Our target is the molybdopterin synthase sulfur carrier subunit from Alphaproteobacteria.

Target sequence: MKIIYFSWVRERIGINHEIINLPKDINNIEKLLDFLSHKGSGYKDALSNKKVLKFSVNFEFVDITHKIKNDDEIAIFPPVTGG

Starting nanobody, numbered sequentially along the chain: QVQLQESGGGTVQPGGSLKLSCSAAPEITYNILRMGWFRQAPGQEREFVAGIIWESGFTYYADSVKGRFTISRDNAMNAVYLQMNSVKAEDTAVYYCAAIVADKPGSPSYLRRYWGQGTQVTVSS

Here is the predicted structure of the unmutated complex.
């Protein structure tokens, strides 16, 4: 699985992308965020407020319940402000 | 209005090469975050091929094309290219350009996704 981090999400995590082997029990965005949050304090800091983050799967904007597969490209964007 | 315009599709023999181009319209070029290529064969779902993170220039690929295809960009022209080498019959598809654009750097108010119209690539003897 390819994961891309943008803006302050990237800055807090410390890398702009990573490749992981998705655990079989992780099948949606919310579970992925919980998994990533355990990798370090920067991850926890960036990903703790799930409601404000924006997500894409293969360039499609999705919500936190969206199903994922190990061959997906995931992007995590900062909160949308103003409108 | 066409926001992304693909070109360069056509027929190519197995083992051959082809280069696709995608130009972004001026009204969407002010803050591109990512651009990429997707493809869709008849009766199949659209699948990711290659992408580029605009700020860093970092490129990434689907496993099925890694080592054979190369994505590149031209910042001055706001264009991306897909160099297809060692093509196979399974590469036959309509290829789509896509872009993710933000309204401002840092904390964007909203994000937009654009798709191109697609360009046909046919690999046949």
């Amino acid at each position: 699985m390819k994961i891309i981090y943008f803006s302050w999400v990237r800055e807090r995590i410390g890398i702009n992308h990573e490749i992981i082997n998705l655990p079989k029990d992780i099948n949606n965005i919310e579970k992925l965020l919980d998994f990533l949050s355990h990798k370090g304090s920067g991850y926890k800091d960036a990903l703790s407020n799930k409601k404000v983050l924006k997500f894409s799967v293969n360039f499609e904007f999705v919500d936190i319940t969206h199903k994922i597969k190990n061959d997906d490209e995931i992007a995590i964007f900062p909160p949308v402000t103003g409108g | 209005q066409v926001q992304l315009q693909e070109s360069g599709g056509g027929t190519v023999q197995p083992g051959g090469s082809l280069k696709l181009s995608c130009s972004a319209a001026p009204e969407i070029t002010y803050n591109i975050l990512r651009m990429g290529w997707f493809r869709q064969a008849p009766g199949q779902e659209r699948e990711f091929v290659a992408g580029i993170i605009w700020e860093s220039g970092f490129t990434y690929y689907a496993d099925s094309v890694k080592g054979r295809f190369t994505i590149s960009r031209d910042n001055a022209m706001n264009a991306v290219y897909l160099q297809m080498n060692s093509v196979k019959a399974e590469d036959t598809a309509v290829y789509y350009c896509a872009a993710i654009v933000a309204d401002k750097p840092g904390s964007p108010s909203y994000l937009r996704r654009y798709w191109g119209q697609g360009t046909q690539v046919t690999v046949s003897s």

Every structure and binding outcome here is a computational prediction, and none has been measured.

## Round 1: P108I

The binder with P108I is predicted to be about as good as the starting design. We have swapped a rigid proline in CDR3 for a branched hydrophobic residue, but neither version settles into a reliable position on the target, so we have no contacts to compare. We keep the starting design.

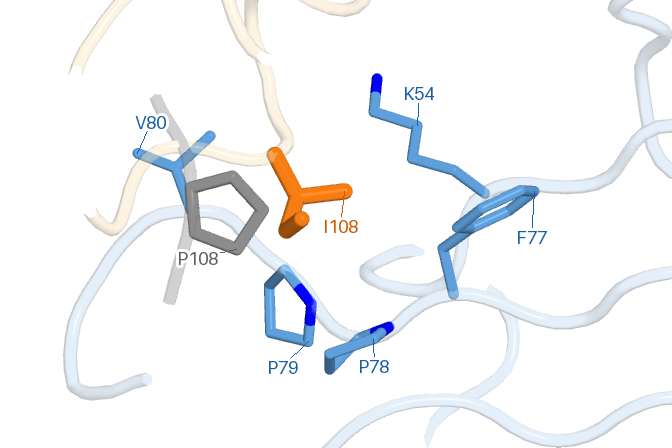
P108I beside target Lys54, Phe77, Pro78, Pro79 and Val80, with the old side chain gray, the new one orange and target residues blue. Throughout, dashed lines are the polar contacts of just the one model drawn; some don't hold up in repeat predictions, and the text doesn't count them.

## Round 2: E55Q, S107Y, P108R, L111R

Next we alter the binder by E55Q, S107Y, P108R and L111R, and its predicted grip loosens. CDR2 loses a negative charge, while CDR3 gains an aromatic ring and two positive charges. The binder's placement is still uncertain, so contacts cannot explain the decline. We stay with the starting design.

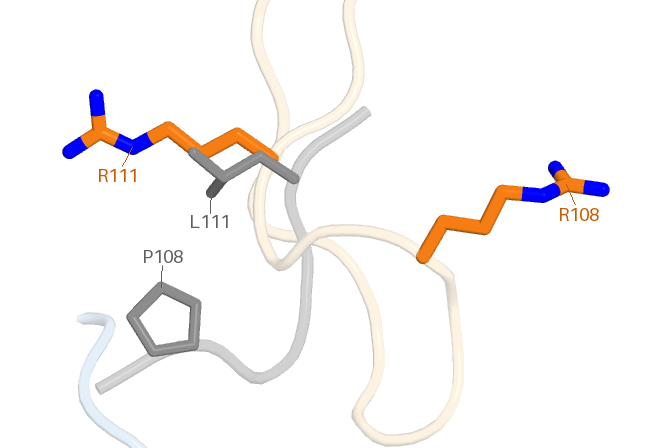
L111R and P108R, with the old binder laid onto the new pose and no target residue close enough to draw.

## Round 3: R34K

In the calculations, R34K appears to boost binding. With arginine at this CDR1 position, the binder had no dependable pose. Now it has one, in which Lys34 lies against target Phe6 and Phe59 and forms a salt bridge with target Glu73.

Both residues are positive, so why the difference? Plausibly, lysine's slim hydrocarbon chain fits by the aromatic rings and delivers its charge where arginine's broad tip cannot. This becomes the best design so far.

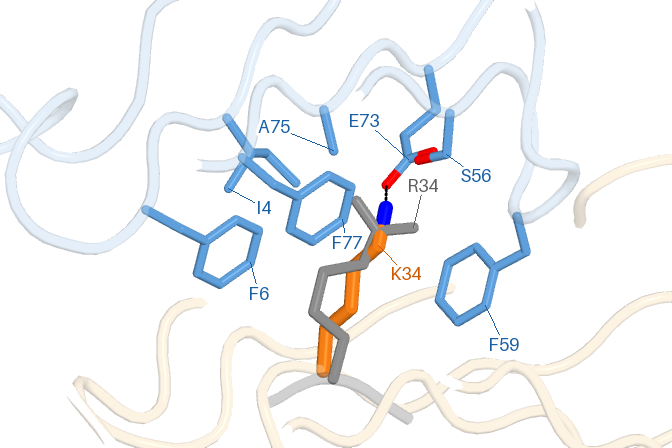
R34K among target Ile4, Phe6, Ser56, Phe59, Glu73, Ala75 and Phe77.

## Round 4: L33V, I53L, E55Q, A99L

The variant with L33V, I53L, E55Q and A99L has a far looser predicted grip than the best design so far. Consider what these binder residues were doing. Leu33 in CDR1 rested on target Phe6 and Phe77. In CDR2, Ile53 met target Ile4 and His17, and Glu55 made a salt bridge with target Arg10. Ala99 in CDR3 just grazed target Phe59.

Afterwards, no reliable pose remains. Shortening a hydrophobic contact, reshaping another, removing a charge or adding bulk could each contribute, and we keep none of them.

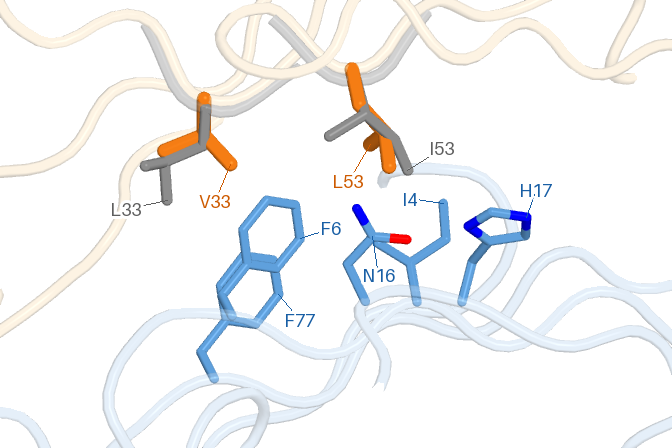
I53L and L33V, laid onto the earlier design's pose, near target Ile4, Phe6, Asn16, His17 and Phe77.

## Round 5: Y60G

Y60G is worth a look because it sharply impairs predicted binding. The binder's Tyr60, in CDR2, lay across Lys2, Ile4 and Glu73 on the target's strands and hydrogen-bonded to that glutamate. Glycine offers neither ring nor hydroxyl, and the pose becomes uncertain. Since this is a lone substitution, we can infer that the tyrosine is an anchor, and it stays.

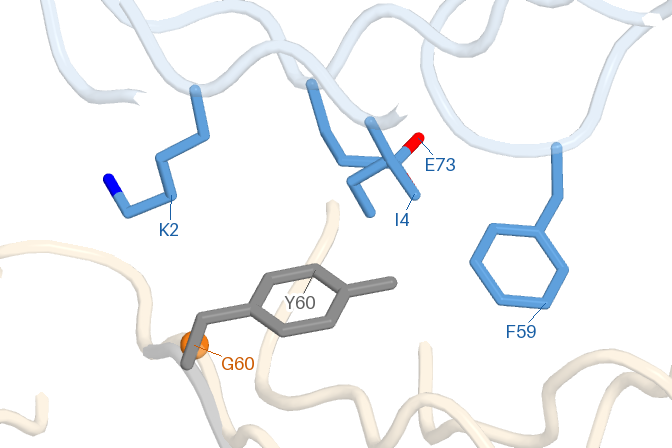
Y60G, laid onto the earlier design's pose, near target Lys2, Ile4, Phe59 and Glu73.

## Round 6: I53L, F58T, Y60M, S109T

What happens with I53L, F58T, Y60M and S109T is that predicted binding drops steeply. In the binder's CDR2, Ile53 and Phe58 both leaned on target His17, while Ser109 in CDR3 only brushed the target's tail, from Val80 to Gly83. The variant has no trustworthy placement. Methionine cannot reproduce Tyr60's hydrogen bond to target Glu73, which makes it a suspect, but the Phe58 ring is gone too. We discard the set.

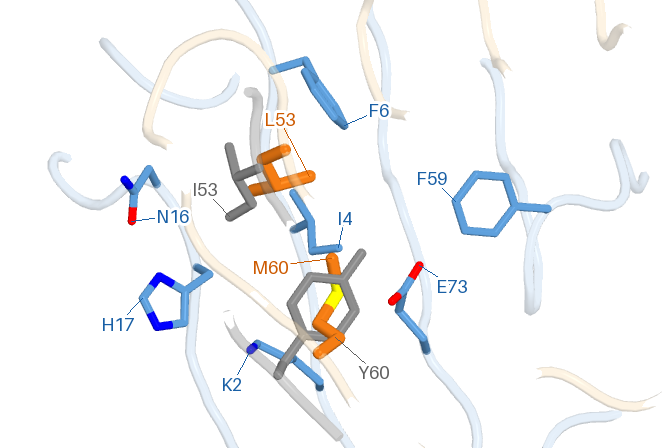
Y60M and I53L near target Lys2, Ile4, Phe6, Asn16, His17, Phe59 and Glu73.

## Round 7: I53L, Y60I, G106H

The binder with I53L, Y60I and G106H is predicted to be much weaker than the best design so far. Again we lose the pose. Isoleucine at binder position 60 is hydrophobic but lacks tyrosine's flat ring and hydroxyl. Gly106 in CDR3 made a backbone hydrogen bond to target Ser7, and histidine may disfavor that loop shape. Notice that I53L has only appeared in company, so we cannot judge it alone. Nothing carries forward.

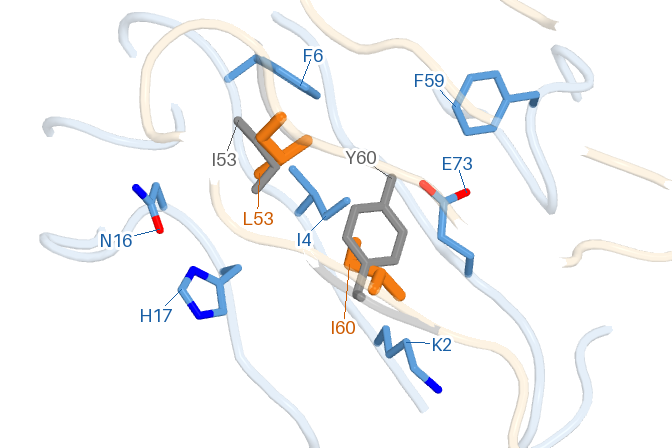
Y60I and I53L, laid onto the earlier design's pose, near target Lys2, Ile4, Phe6, Asn16, His17, Phe59 and Glu73.

## Round 8: K34Y, P108V, S109A, R112K

Now we alter the binder by K34Y, P108V, S109A and R112K, and its modelled grip loosens. The pose is no longer dependable, and tyrosine cannot replace Lys34's salt bridge to target Glu73. In CDR3, Pro108 had rested on target Pro78 and shared a backbone hydrogen bond with target Thr81, whereas Ser109 and Arg112 made only glancing contact. Losing the lysine is a plausible cause, though not an isolated one. We set these aside.

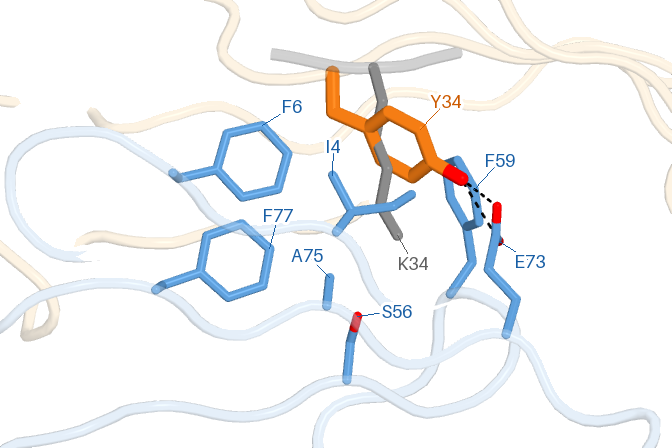
K34Y among target Ile4, Phe6, Ser56, Phe59, Glu73, Ala75 and Phe77.

## Round 9: S56D, F58Y, R113N

Together, S56D, F58Y and R113N appear to boost predicted binding. In CDR2, Ser56 hardly reached target Asn16, but Asp56 hydrogen-bonds to it. Tyr58 keeps the ring contact with target His17 and adds a hydrogen bond.

In CDR3, Asn113 trades arginine's salt bridge with target Glu60 for a hydrogen bond, still touching target Phe61 and bonding to the backbone of target Phe59. The binder's framework Trp115 now also rests on that glutamate and hydrogen-bonds to it. Meanwhile, binder Gly106 and Pro108 let go of target Ser7 and Pro78, respectively. The new polar contacts seem to outweigh those losses, and all three substitutions enter the best design so far.

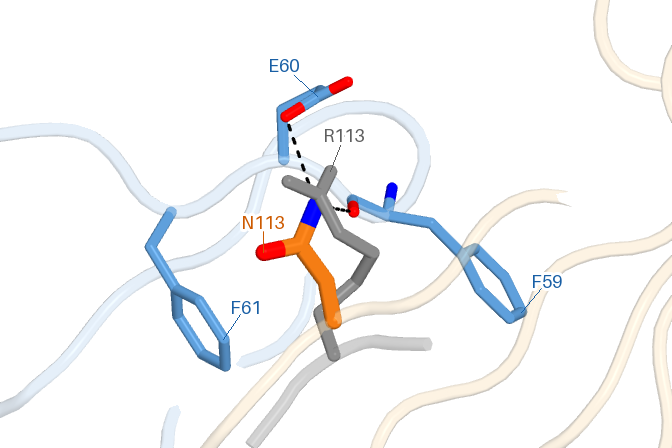
R113N beside target Phe59, Glu60 and Phe61.

## Round 10: K34S

The K34S variant's predicted grip is far looser than before. The binder's Ser34 still touches target Phe59, but it loses the contact with target Phe6 and the salt bridge to target Glu73. Taken with arginine and tyrosine, this suggests that the position needs reach, a slim shape and positive charge together. We keep lysine.

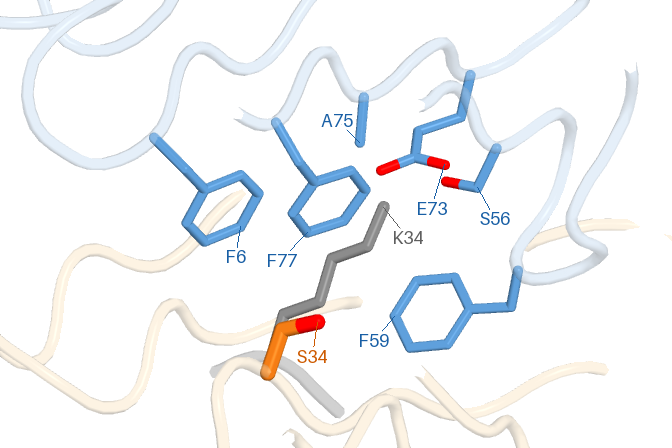
K34S among target Phe6, Ser56, Phe59, Glu73, Ala75 and Phe77.

## Round 11: I53V, W54A, E55Y, A102L

The combination of I53V, W54A, E55Y and A102L deserves a look because it improves predicted binding. In CDR2, Glu55 had a salt bridge to Arg10 on the target's helix. Tyr55 gives that up, but nestles against target Phe6, Arg10 and Asn16 and hydrogen-bonds to the backbone of target Tyr5 and Asn16.

Val53, though smaller than isoleucine, keeps target Ile4 and adds target Phe6. Nearby, binder Asp56 gains a hydrogen bond to target His17, and binder Tyr58 reaches target Ile4. Binder positions 54 and 102 make no lasting contact before or after. CDR2 seems to sit more snugly, although we cannot credit any single substitution. All four join the best design so far.

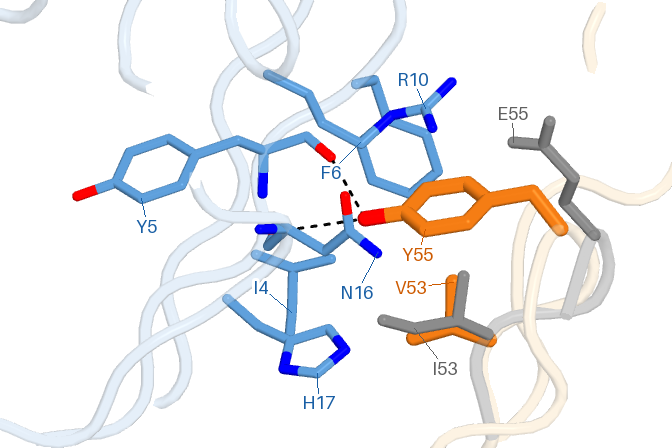
E55Y and I53V near target Ile4, Tyr5, Phe6, Arg10, Asn16 and His17.

## Round 12: R112E

With R112E, predicted binding goes down. Either side chain at this CDR3 position only skims target Phe61, so the contacts do not explain the result. Perhaps a negative charge is unwelcome in the neighborhood of target Glu60, but that is conjecture. Arginine stays.

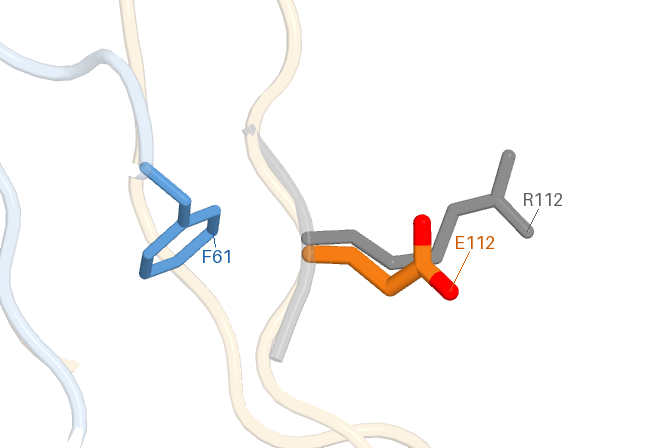
R112E beside target Phe61.

## Round 13: A98P

The binder with A98P is predicted to be comparable to the best design so far. At the base of CDR3, proline sits against target Phe59 just as alanine did, although the binder's framework Phe48 loses its contact with target Glu73. A compact ring seems tolerable here, but with no clear gain we keep alanine.

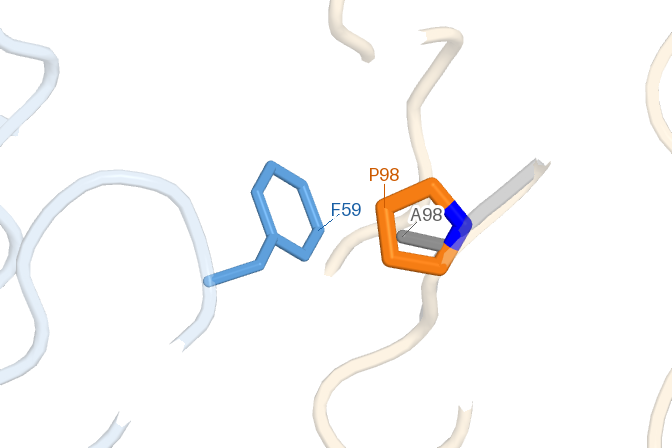
A98P beside target Phe59.

## Round 14: Y55D, K104R, N113R

We alter the binder by Y55D, K104R and N113R, and its predicted grip loosens greatly. Asp55 makes a salt bridge with target Arg10 but gives up tyrosine's backbone hydrogen bonds and snug fit. Arg113 restores the salt bridge to target Glu60, while binder Trp115 stops resting on that residue. Binder position 104 has no persistent contact either way.

So gaining salt bridges need not help. The lost tyrosine contacts probably matter, though this round cannot separate the effects. We keep none of these.

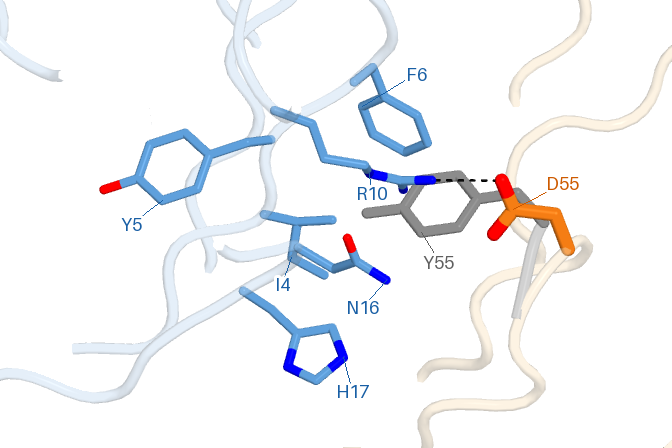
Y55D near target Ile4, Tyr5, Phe6, Arg10, Asn16 and His17.

## Round 15: Y55W

In the calculations, Y55W appears to compromise binding severely. The binder's Trp55 still lies against target Arg10, but it loses target Phe6 and Asn16 along with the backbone hydrogen bonds. Here the substitution stands alone, and it suggests that being aromatic is not enough. The site seems to need tyrosine's size and well-placed hydroxyl, so tyrosine remains.

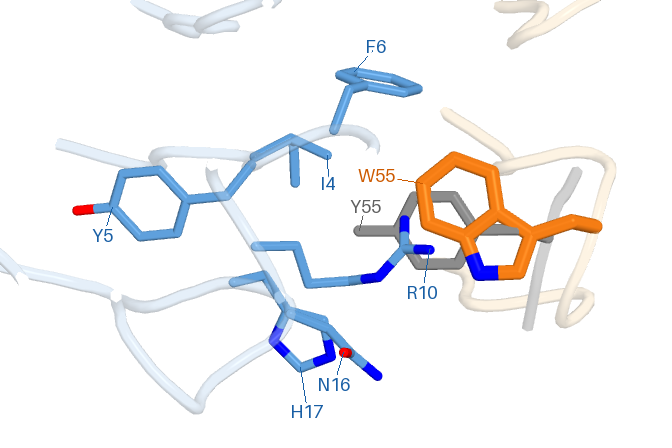
Y55W near target Ile4, Tyr5, Phe6, Arg10, Asn16 and His17.

## Round 16: T29A, S109A, R112E

The variant with T29A, S109A and R112E has a much looser predicted grip. Binder position 29, in CDR1, makes no stable contact in either form. In CDR3, Ala109 picks up a faint touch on target Val80, and position 112 still only grazes target Phe61. R112E was unfavorable alone and may contribute, but these contacts do not account for so large a drop. We drop all three.

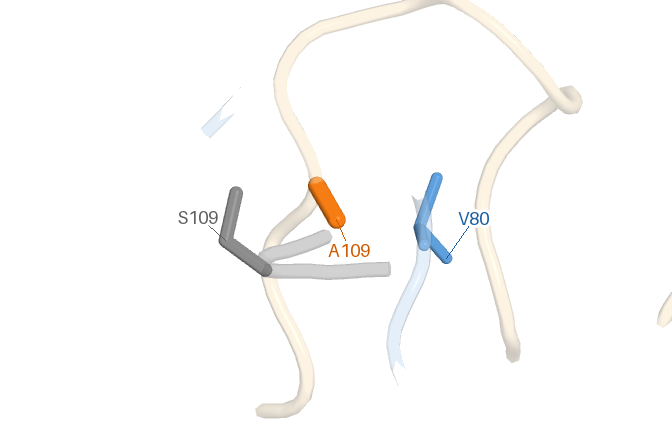
S109A beside target Val80.

## Round 17: A98L

A98L merits a look because it strongly impairs predicted binding. The binder's Ala98 fitted against target Phe59, and with leucine there is no convincing pose. Since proline was tolerated, the likely problem is room: a longer, branched side chain may crowd the target's ring. Alanine stays.

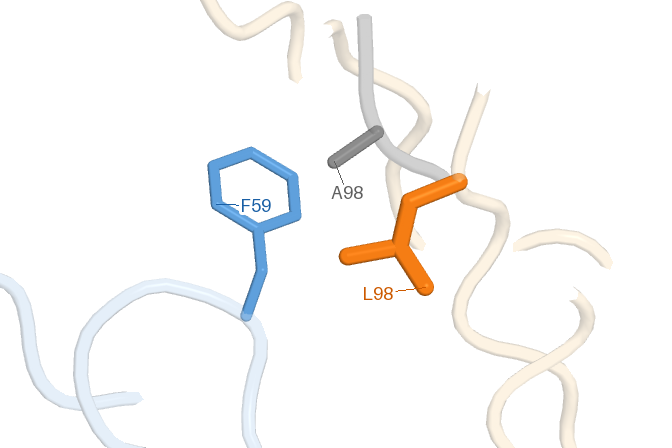
A98L beside target Phe59.

## Round 18: D56T

What happens with D56T is that predicted binding falls sharply. The binder's Asp56 hydrogen-bonded to target Asn16 and His17, and with threonine the placement becomes uncertain. Serine also engaged little here, though it allowed a pose in an earlier design. A short hydroxyl side chain may be a poor stand-in for the carboxylate, and threonine's branching may also disturb the loop. We keep aspartate.

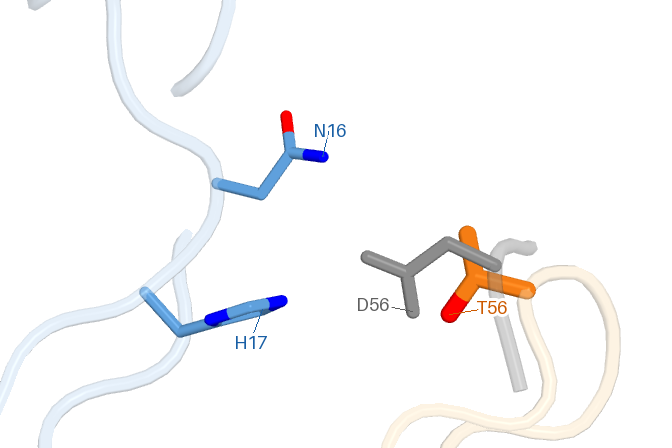
D56T, laid onto the earlier design's pose, near target Asn16 and His17.

## What this target wants

The best design overall comes from round 11 and carries R34K, I53V, W54A, E55Y, S56D, F58Y, A102L and R113N. It is predicted to bind far better than the starting design, with a confidently modelled interface.

Final sequence: QVQLQESGGGTVQPGGSLKLSCSAAPEITYNILKMGWFRQAPGQEREFVAGIVAYDGYTYYADSVKGRFTISRDNAMNAVYLQMNSVKAEDTAVYYCAAIVLDKPGSPSYLRNYWGQGTQVTVSS

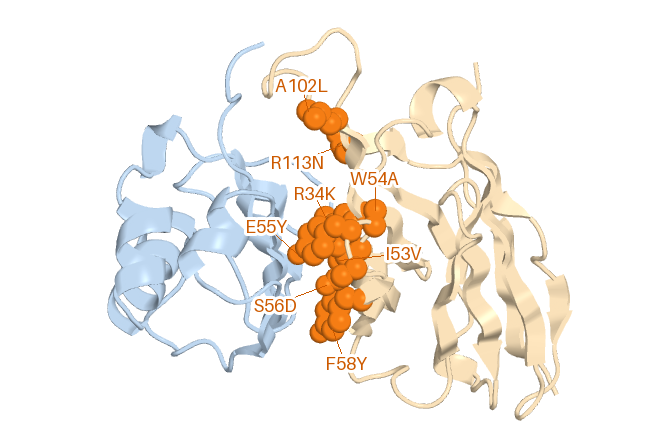
The final complex, with the target pale blue, the binder pale orange and side chains that differ from the start shown as orange spheres.

The predictions favor a binder that covers the target's exposed hydrophobic residues and adds precisely placed polar groups. The clearest preferences are lysine at binder position 34, reaching past target Phe6 and Phe59 to Glu73; tyrosine at 55, bonding to the target backbone; aspartate at 56, meeting target Asn16 and His17; and tyrosine at 60, spanning target Lys2, Ile4 and Glu73. Position 98 should stay compact against target Phe59.

Other contacts support these, though no lone substitution tests them. The binder's hydrophobic Leu33, Val53, Ile100 and Leu111 together cover target Ile4, Phe6, Phe59, Phe61 and Phe77, and its Tyr58 rests on target Ile4 and His17. Binder Asn113 and the framework's Arg46 and Trp115 supply polar partners for target Glu60, while framework Phe38 meets target Asn58 and Phe59.

The predictions argue against shortening or bulking up binder Lys34, stripping Tyr60, enlarging Tyr55, or placing threonine at 56, leucine at 98 or glutamate at 112. They also caution against trading a well-fitted side chain for a salt bridge alone.